# Changing a minibinder against profilin

Our target was profilin from Parabasalia.

Target sequence: MSWTQFIDLLGTNITSAGIFRFDGESLAATKDFSITPEETVKLLDMYNKGSAFLSETFTFKGVEYSILRADSENIQMRYHSAGLMVSKCKSCFIFAYHTDRVQAQNCYEAVVHVANILRSYGY

Starting binder: SEKEKEEELAFMRALIEALKKEKNKVMEELEEDEKNGKADKERTKALEEFIKRLQKLIKKLEEELKQQ

The two are predicted to dock like this:
Amino acid sequence: MSWTQFIDLLGTNITSAGIFRFDGESLAATKDFSITPEETVKLLDMYNKGSAFLSETFTFKGVEYSILRADSENIQMRYHSAGLMVSKCKSCFIFAYHTDRVQAQNCYEAVVHVANILRSYGY
Amino acid sequence: SEKEKEEELAFMRALIEALKKEKNKVMEELEEDEKNGKADKERTKALEEFIKRLQKLIKKLEEELKQQ
């Protein structure tokens, strides 16, 4: 059993994705998809701030994304027609990127469903 | 070790249950969308493809369990 199987469930509802520990260590990821320690710290800080961060942005690989919606588990972000979707589990998070070729809602839902599986499994 | 193998089998059974639970949720979402006439073709296809991926993984894990 490998972490890659969870990424495979996302299928074509993502362009790139990974599952990471809270220090940014990759448990599984699509080719060349990673998150820096600095990006990880900022992302986890957003969860800790609650609703106050909705006016902020998140910079990923030099691109500045706006926050569309967020709760204690899920953060959805946008840059033009591209987007980021993050779902925080107990001990890891799923982080996905999609281009304009993928509907944002489909990416959002796929990531939430896989995160639910991880949470039910005990992650 | 035998204890480690038993723990791995328990983890595999737990994963199968988690996958089945989530598959049921996605199937209910698909049924709701069809019942209300609100699903577009792209969303319906995405949900159907996700269900197929879940079922394929469930079957794979169930086969591995039988071979233990």
């Amino acid at each position: 059993m490998s972490w890659t199987q969870f990424i495979d469930l996302l299928g074509t509802n993502i362009t790139s994705a990974g599952i990471f520990r809270f220090d940014g260590e990759s448990l599984a990821a699509t080719k060349d998809f990673s998150i820096t320690p600095e990006e990880t710290v900022k992302l986890l800080d957003m969860y800790n701030k609650g609703s106050a961060f909705l006016s902020e942005t998140f910079t990923f690989k030099g691109v500045e994304y706006s926050i569309l919606r967020a709760d204690s588990e899920n953060i959805q972000m946008r840059y033009h027609s591209a987007g980021l979707m993050v779902s925080k589990c107990k001990s890891c998070f799923i982080f996905a990127y999609h281009t304009d070729r993928v509907q944002a809602q489909n990416c959002y839902e796929a990531v939430v469903h896989v995160a639910n599986i991880l949470r039910s499994y005990g992650y | 070790s035998e204890k480690e193998k038993e723990e791995e089998l328990a983890f595999m059974r737990a994963l199968i249950e988690a996958l089945k639970k989530e598959k049921n949720k996605v199937m209910e979402e698909l049924e709701e969308d069809e019942k209300n006439g609100k699903a577009d073709k792209e969303r319906t296809k995405a949900l159907e493809e996700f269900i197929k991926r879940l079922q394929k993984l469930i079957k794979k894990l169930e086969e591995e369990l039988k071979q233990q």

Every structure and binding outcome here was predicted by computer, and none was measured.

## 1. L47R/R53V

We began on the binder's second helix. Leu47 grazed target Glu109, while Arg53 lay against target Leu9 and Gly11 and hydrogen-bonded to the Leu9 backbone.

The modelled interaction became far weaker, leaving the starting design as our incumbent, the best so far. Arg47 formed a salt bridge with target Glu109, but Val53 hardly reached Leu9. Losing the long side chain may have outweighed the new charge pair.

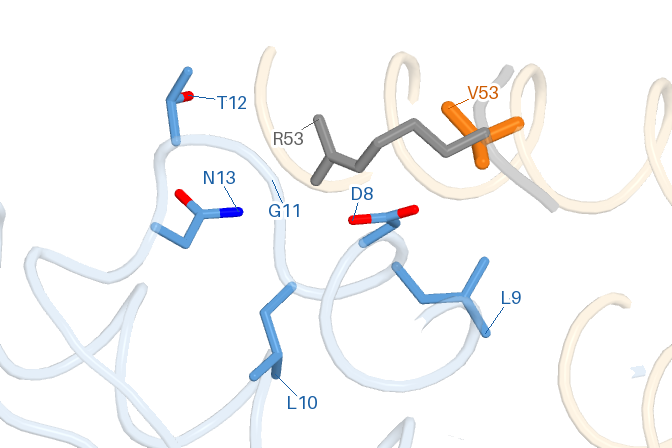
R53V is shown with the old side chain gray, the new one orange, and target residues Asp8 through Asn13 blue. Dashes in these pictures mark polar contacts in a single prediction; the text follows the consensus of the predictions, so the two can differ.

## 2. E22F/F50M

Binder Glu22 hydrogen-bonded to target His113 and Asn116 and touched Ile117. Binder Phe50 nestled against target Leu9, His113 and Val114.

With both replaced, the predicted interaction was far weaker, and the binder could not be placed reliably. Lost hydrogen bonds, lost aromatic packing or both could have been responsible.

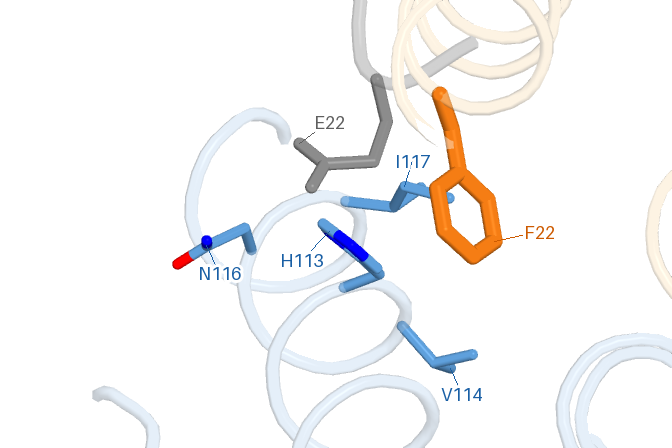
E22F is shown near target His113, Val114, Asn116 and Ile117.

## 3. A46S/L54A

On the binder's second helix, Ala46 rested on target Asn106, and Leu54 on target Leu9.

The modelled interaction held steady, and the incumbent stayed. Ser46 added a hydrogen bond to target Asn13, while Ala54 only brushed Leu9 and binder Glu29 lost its bond to target His113. Gains and losses perhaps cancelled, or were all small.

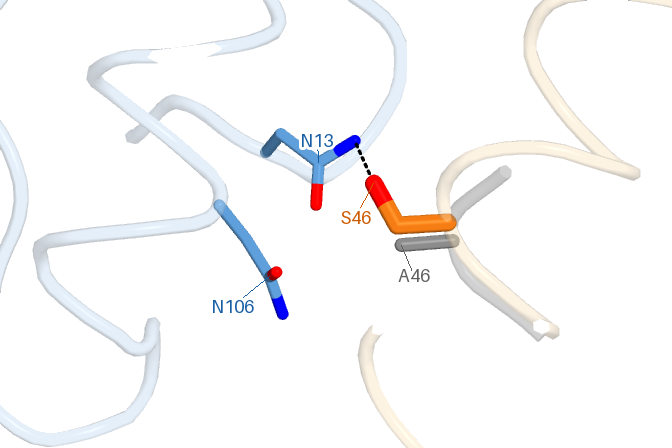
A46S appears beside target Asn13 and Asn106.

## 4. V26N/A46I

Here each binder helix took a change. Val26 leaned on target His113, and Ala46, as we saw, on Asn106.

The result was a far weaker predicted interaction. Ile46 kept its contact, but Asn26 scarcely met His113, and binder Glu22 lost target Asn116. Polarity at 26 or branched bulk at 46 may have disturbed the fit.

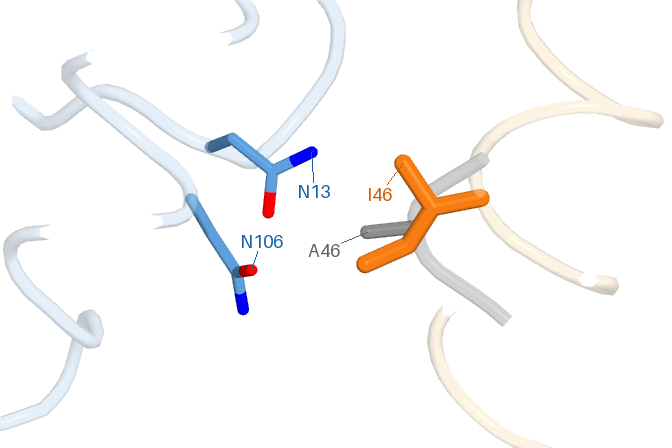
A46I is drawn with target Asn13 and Asn106.

## 5. A14S/A18N

Two alanines on the binder's first helix became polar. Ala14 had touched target Tyr121, and Ala18 its neighbour Ser120.

The modelled interaction weakened. Yet both new residues hydrogen-bonded to Tyr121, and Asn18 also to Ser120. Polar groups must shed water to pair up, and these bonds possibly failed to repay that cost.

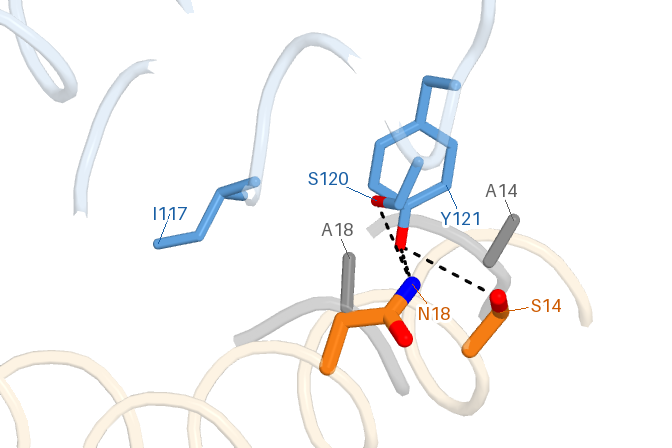
A14S and A18N appear with target Ile117, Ser120 and Tyr121.

## 6. F50G/L54K

Binder Phe50 and Leu54 shared target Leu9, with the ring also reaching His113 and Val114.

This design had a far weaker computed interaction and no dependable bound arrangement. Glycine removed the ring and tends to loosen helices, while lysine brought charge to a greasy surface. Either might have sufficed.

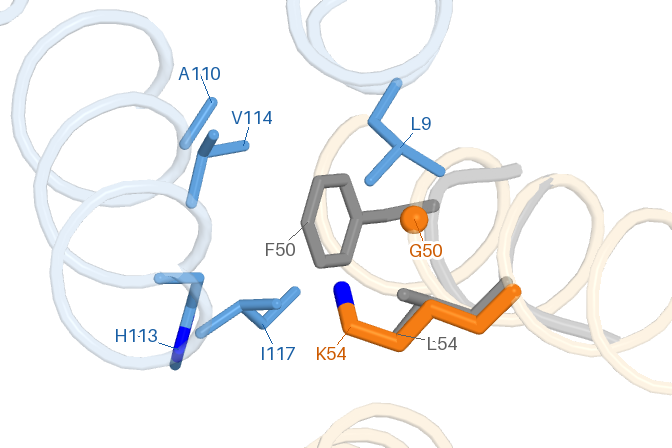
F50G/L54K is overlaid on the earlier design's pose, near target Leu9, His113, Val114 and Ile117.

## 7. A14K/E42S

Binder Ala14 sat against target Tyr121, and on the other helix, Glu42 met Gln103 in a target loop.

The modelled interaction grew stronger, making this the incumbent, with both changes carried forward. Ser42 hydrogen-bonded to target Gln103 and Asn106, and Lys14 lay along Tyr121. A short hydroxyl side chain plausibly suited those amides, and lysine's hydrocarbon stem the ring, but we could not separate their effects.

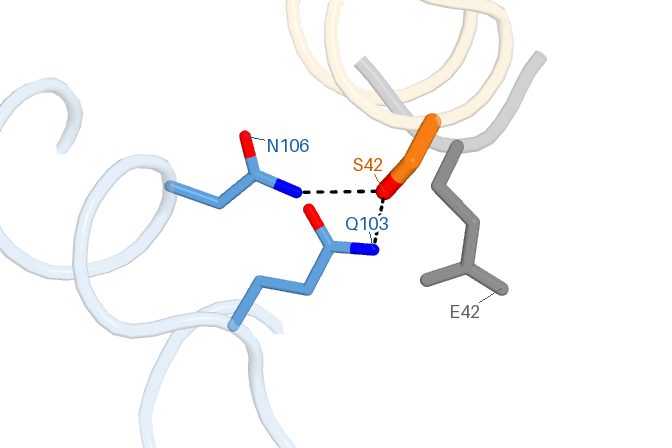
E42S is shown with target Gln103 and Asn106.

## 8. L19V/R53Y

Binder Leu19 contacted target Ile117, while Arg53 still held the target's Leu9 and Gly11.

Against the new incumbent, the predicted interaction weakened sharply. Val19 made no lasting contact, Tyr53 kept only the packing against Leu9, and binder Leu15 lost target Met1 and Phe6. Thinner hydrophobic coverage was one likely cause.

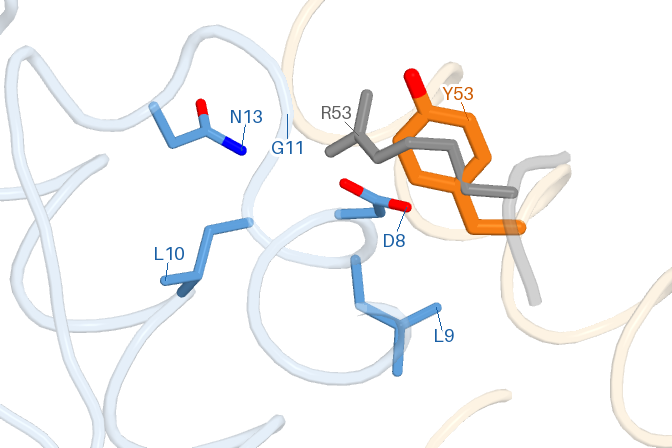
R53Y appears near target Asp8, Leu9, Leu10, Gly11 and Asn13.

## 9. K14W/R53W

Next came two tryptophans, replacing binder Lys14, on target Tyr121, and Arg53, on target Leu9 and Gly11.

The modelled interaction fell far below the incumbent's. No trustworthy complex emerged, so contacts could not tell us why, although the large, rigid rings may have been hard to accommodate.

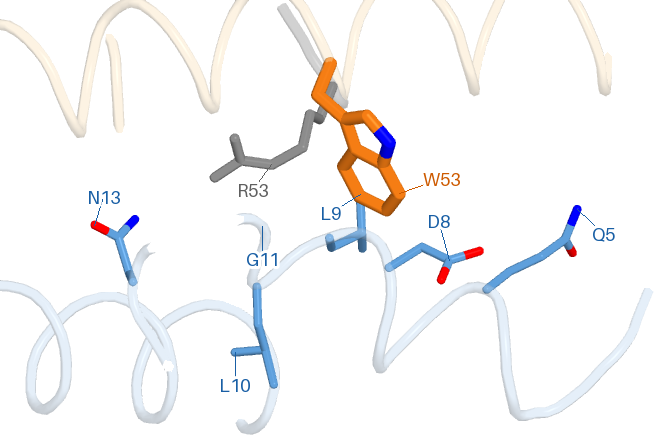
R53W is superimposed on the earlier design's pose, near target Gln5, Asp8, Leu9 and Gly11.

## 10. A46S/L57F

Serine returned at binder position 46, facing target Asn106, alongside a change to Leu57, which touched target Leu9.

Predicted strength was about the same, and neither change was kept. Ser46 again bonded to target Asn13, and Phe57 spread across target Gln5, Phe6 and Leu9. The contacts did not explain the lack of gain.

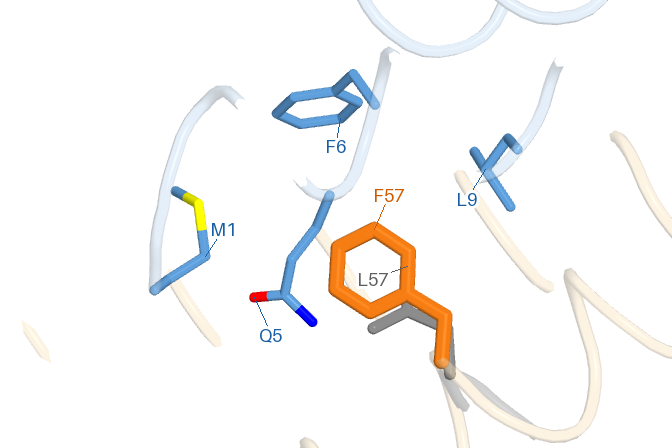
L57F is drawn among target Met1, Gln5, Phe6 and Leu9.

## 11. A46S/K56A

The same change opposite target Asn106 was now paired with one at binder Lys56, which had no regular target partner.

The computed interaction hardly moved, and the incumbent remained. Ala56 stayed clear of the target, so this was a cleaner look at Ser46, whose bond to target Asn13 seemed to be worth little.

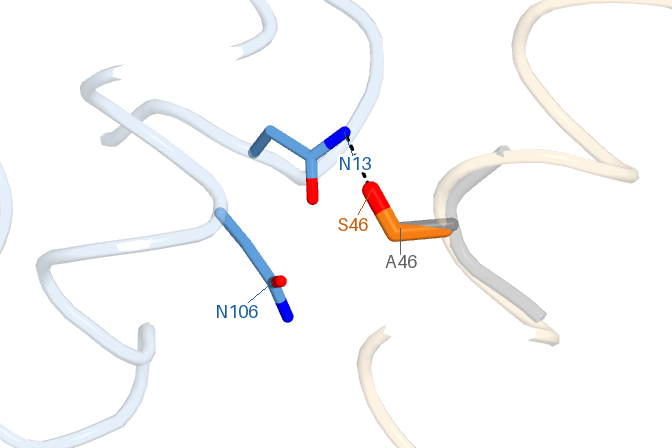
A46S is shown next to target Asn13 and Asn106.

## 12. F11S/L57F

In the incumbent, binder Phe11 only skimmed target Tyr121, and Leu57 rested on target Leu9.

A stronger modelled interaction made this design the incumbent. Ser11 hydrogen-bonded to Tyr121, and Phe57 covered target Gln5, Phe6 and Leu9. Since Phe57 brought no gain in design 10, we might suspect the serine or the combination, but neither change was tested alone. Both went forward.

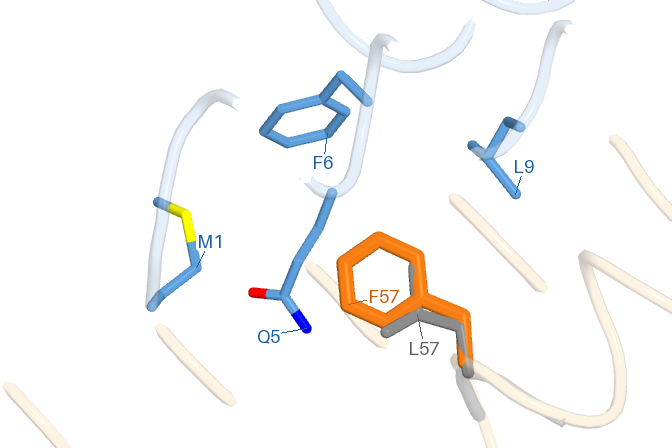
L57F appears with target Met1, Gln5, Phe6 and Leu9.

## 13. M12L/K21Q

On the binder's first helix, Met12 had no consistent target contact, and Lys21 grazed target Ser120.

The predicted interaction was essentially unchanged, and we kept the incumbent. Leu12 and Gln21 were just as detached, presumably too peripheral to matter.

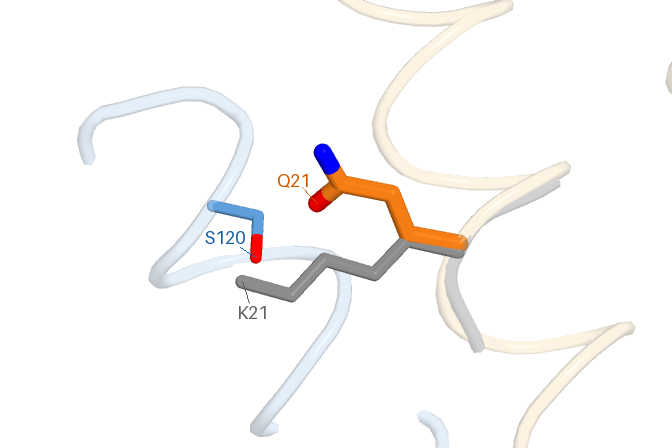
K21Q is drawn near target Ser120.

## 14. E22D/V26F

Binder Glu22, bonded to target His113 and Asn116, was shortened by one carbon, while Val26, also on His113, became aromatic.

The modelled interaction came out far weaker. Phe26 still met His113, but Asp22 touched only target Ile117, and binder Ser11 and Lys14 lost their hydrogen bonds to target Tyr121. Aspartate probably lacked the reach, though the ring could also have displaced the helix.

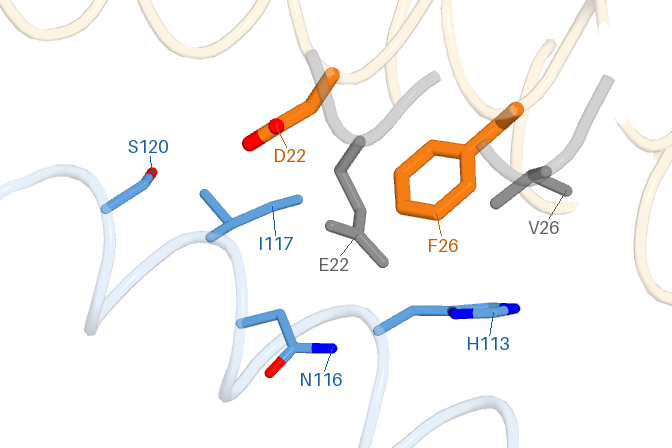
E22D/V26F is shown with target His113, Asn116, Ile117 and Ser120.

## 15. K21Q/A46S

Two familiar changes met here, at binder Lys21, just reaching target Ser120, and Ala46, against target Asn106.

They left the computed interaction about level, and neither was adopted. Gln21 remained marginal, and Ser46's bond to target Asn13 once more appeared to add little.

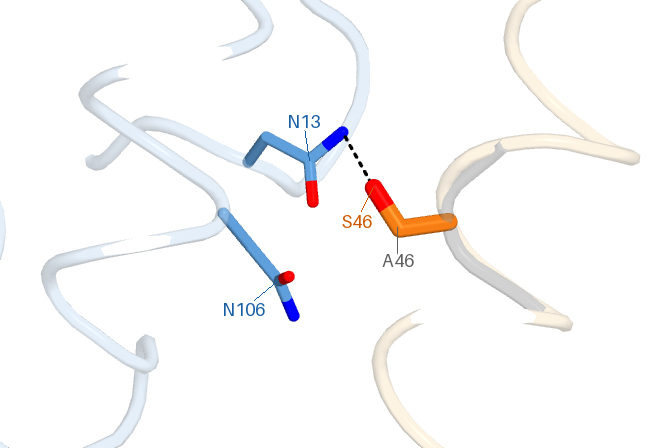
A46S is pictured alongside target Asn13 and Asn106.

## 16. E6Q/R53K

Binder Glu6 had no stable target contact, whereas Arg53 lay over target Leu9 and Gly11, bonding to the Leu9 backbone.

The modelled interaction proved about as strong, so the incumbent stood. Gln6 stayed uninvolved, and Lys53 kept the packing without the bond. A long, flexible, positive side chain may have been enough, although new hydrogen bonds from binder Glu49 to target Thr12 could have compensated.

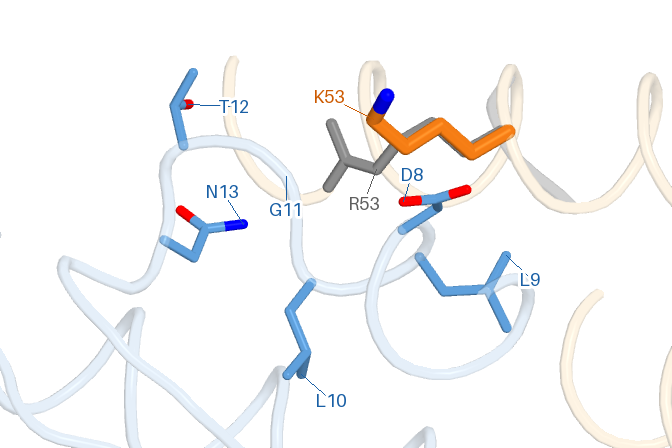
R53K appears beside target residues Asp8 through Asn13.

## 17. E22T/F57L

Binder Glu22 bridged target His113 and Asn116, and Phe57 spanned target Gln5, Phe6 and Leu9.

Replacing them weakened the predicted interaction. Thr22 touched target His113 and Ile117 without hydrogen bonding, and Leu57 missed Phe6. Either loss could have contributed.

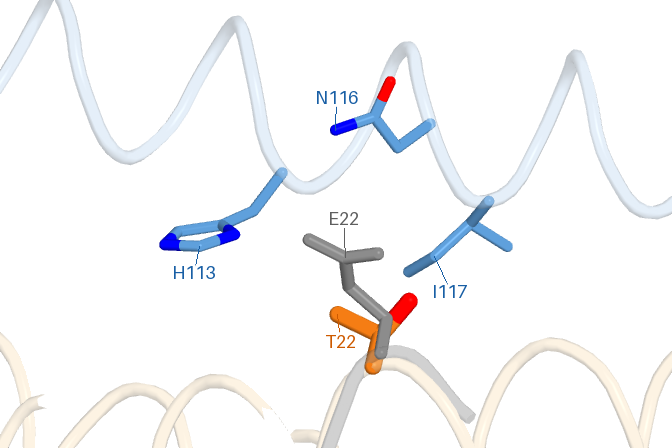
E22T is drawn with target His113, Asn116 and Ile117.

## What the predictions favored

The best overall was design 12, which carried F11S/A14K/E42S/L57F. Its interface was confidently predicted, and its modelled interaction was stronger than the starting binder's.

Final sequence: SEKEKEEELASMRKLIEALKKEKNKVMEELEEDEKNGKADKSRTKALEEFIKRLQKFIKKLEEELKQQ

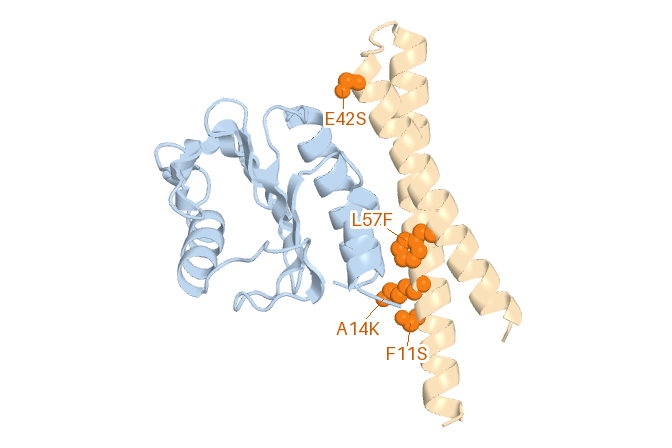
The final complex shows the target in pale blue and the binder in pale orange, with side chains changed from the start as orange spheres.

So what did this profilin want? Changes always came in pairs, which made our conclusions about single positions inferences.

On the binder's first helix, the predictions favored glutamate at 22, long enough to bond to target His113 and Asn116, with compact Val26 nearby. Leu15 and Leu19 supplied hydrophobic packing, while Ser11, Lys14 and small Ala18 surrounded target Tyr121.

On the second helix, they favored aromatic Phe50 against target Leu9, His113 and Val114, a large hydrophobic residue at 57, and arginine or lysine at 53. Near target Gln103 and Asn106, they favored small side chains: serine at 42, and alanine or serine at 46.

They disfavored designs that replaced binder Glu22 or Phe50, shortened Leu19, or put valine or a ring at 53. An extra hydrogen bond or salt bridge was no guarantee of a stronger predicted interaction.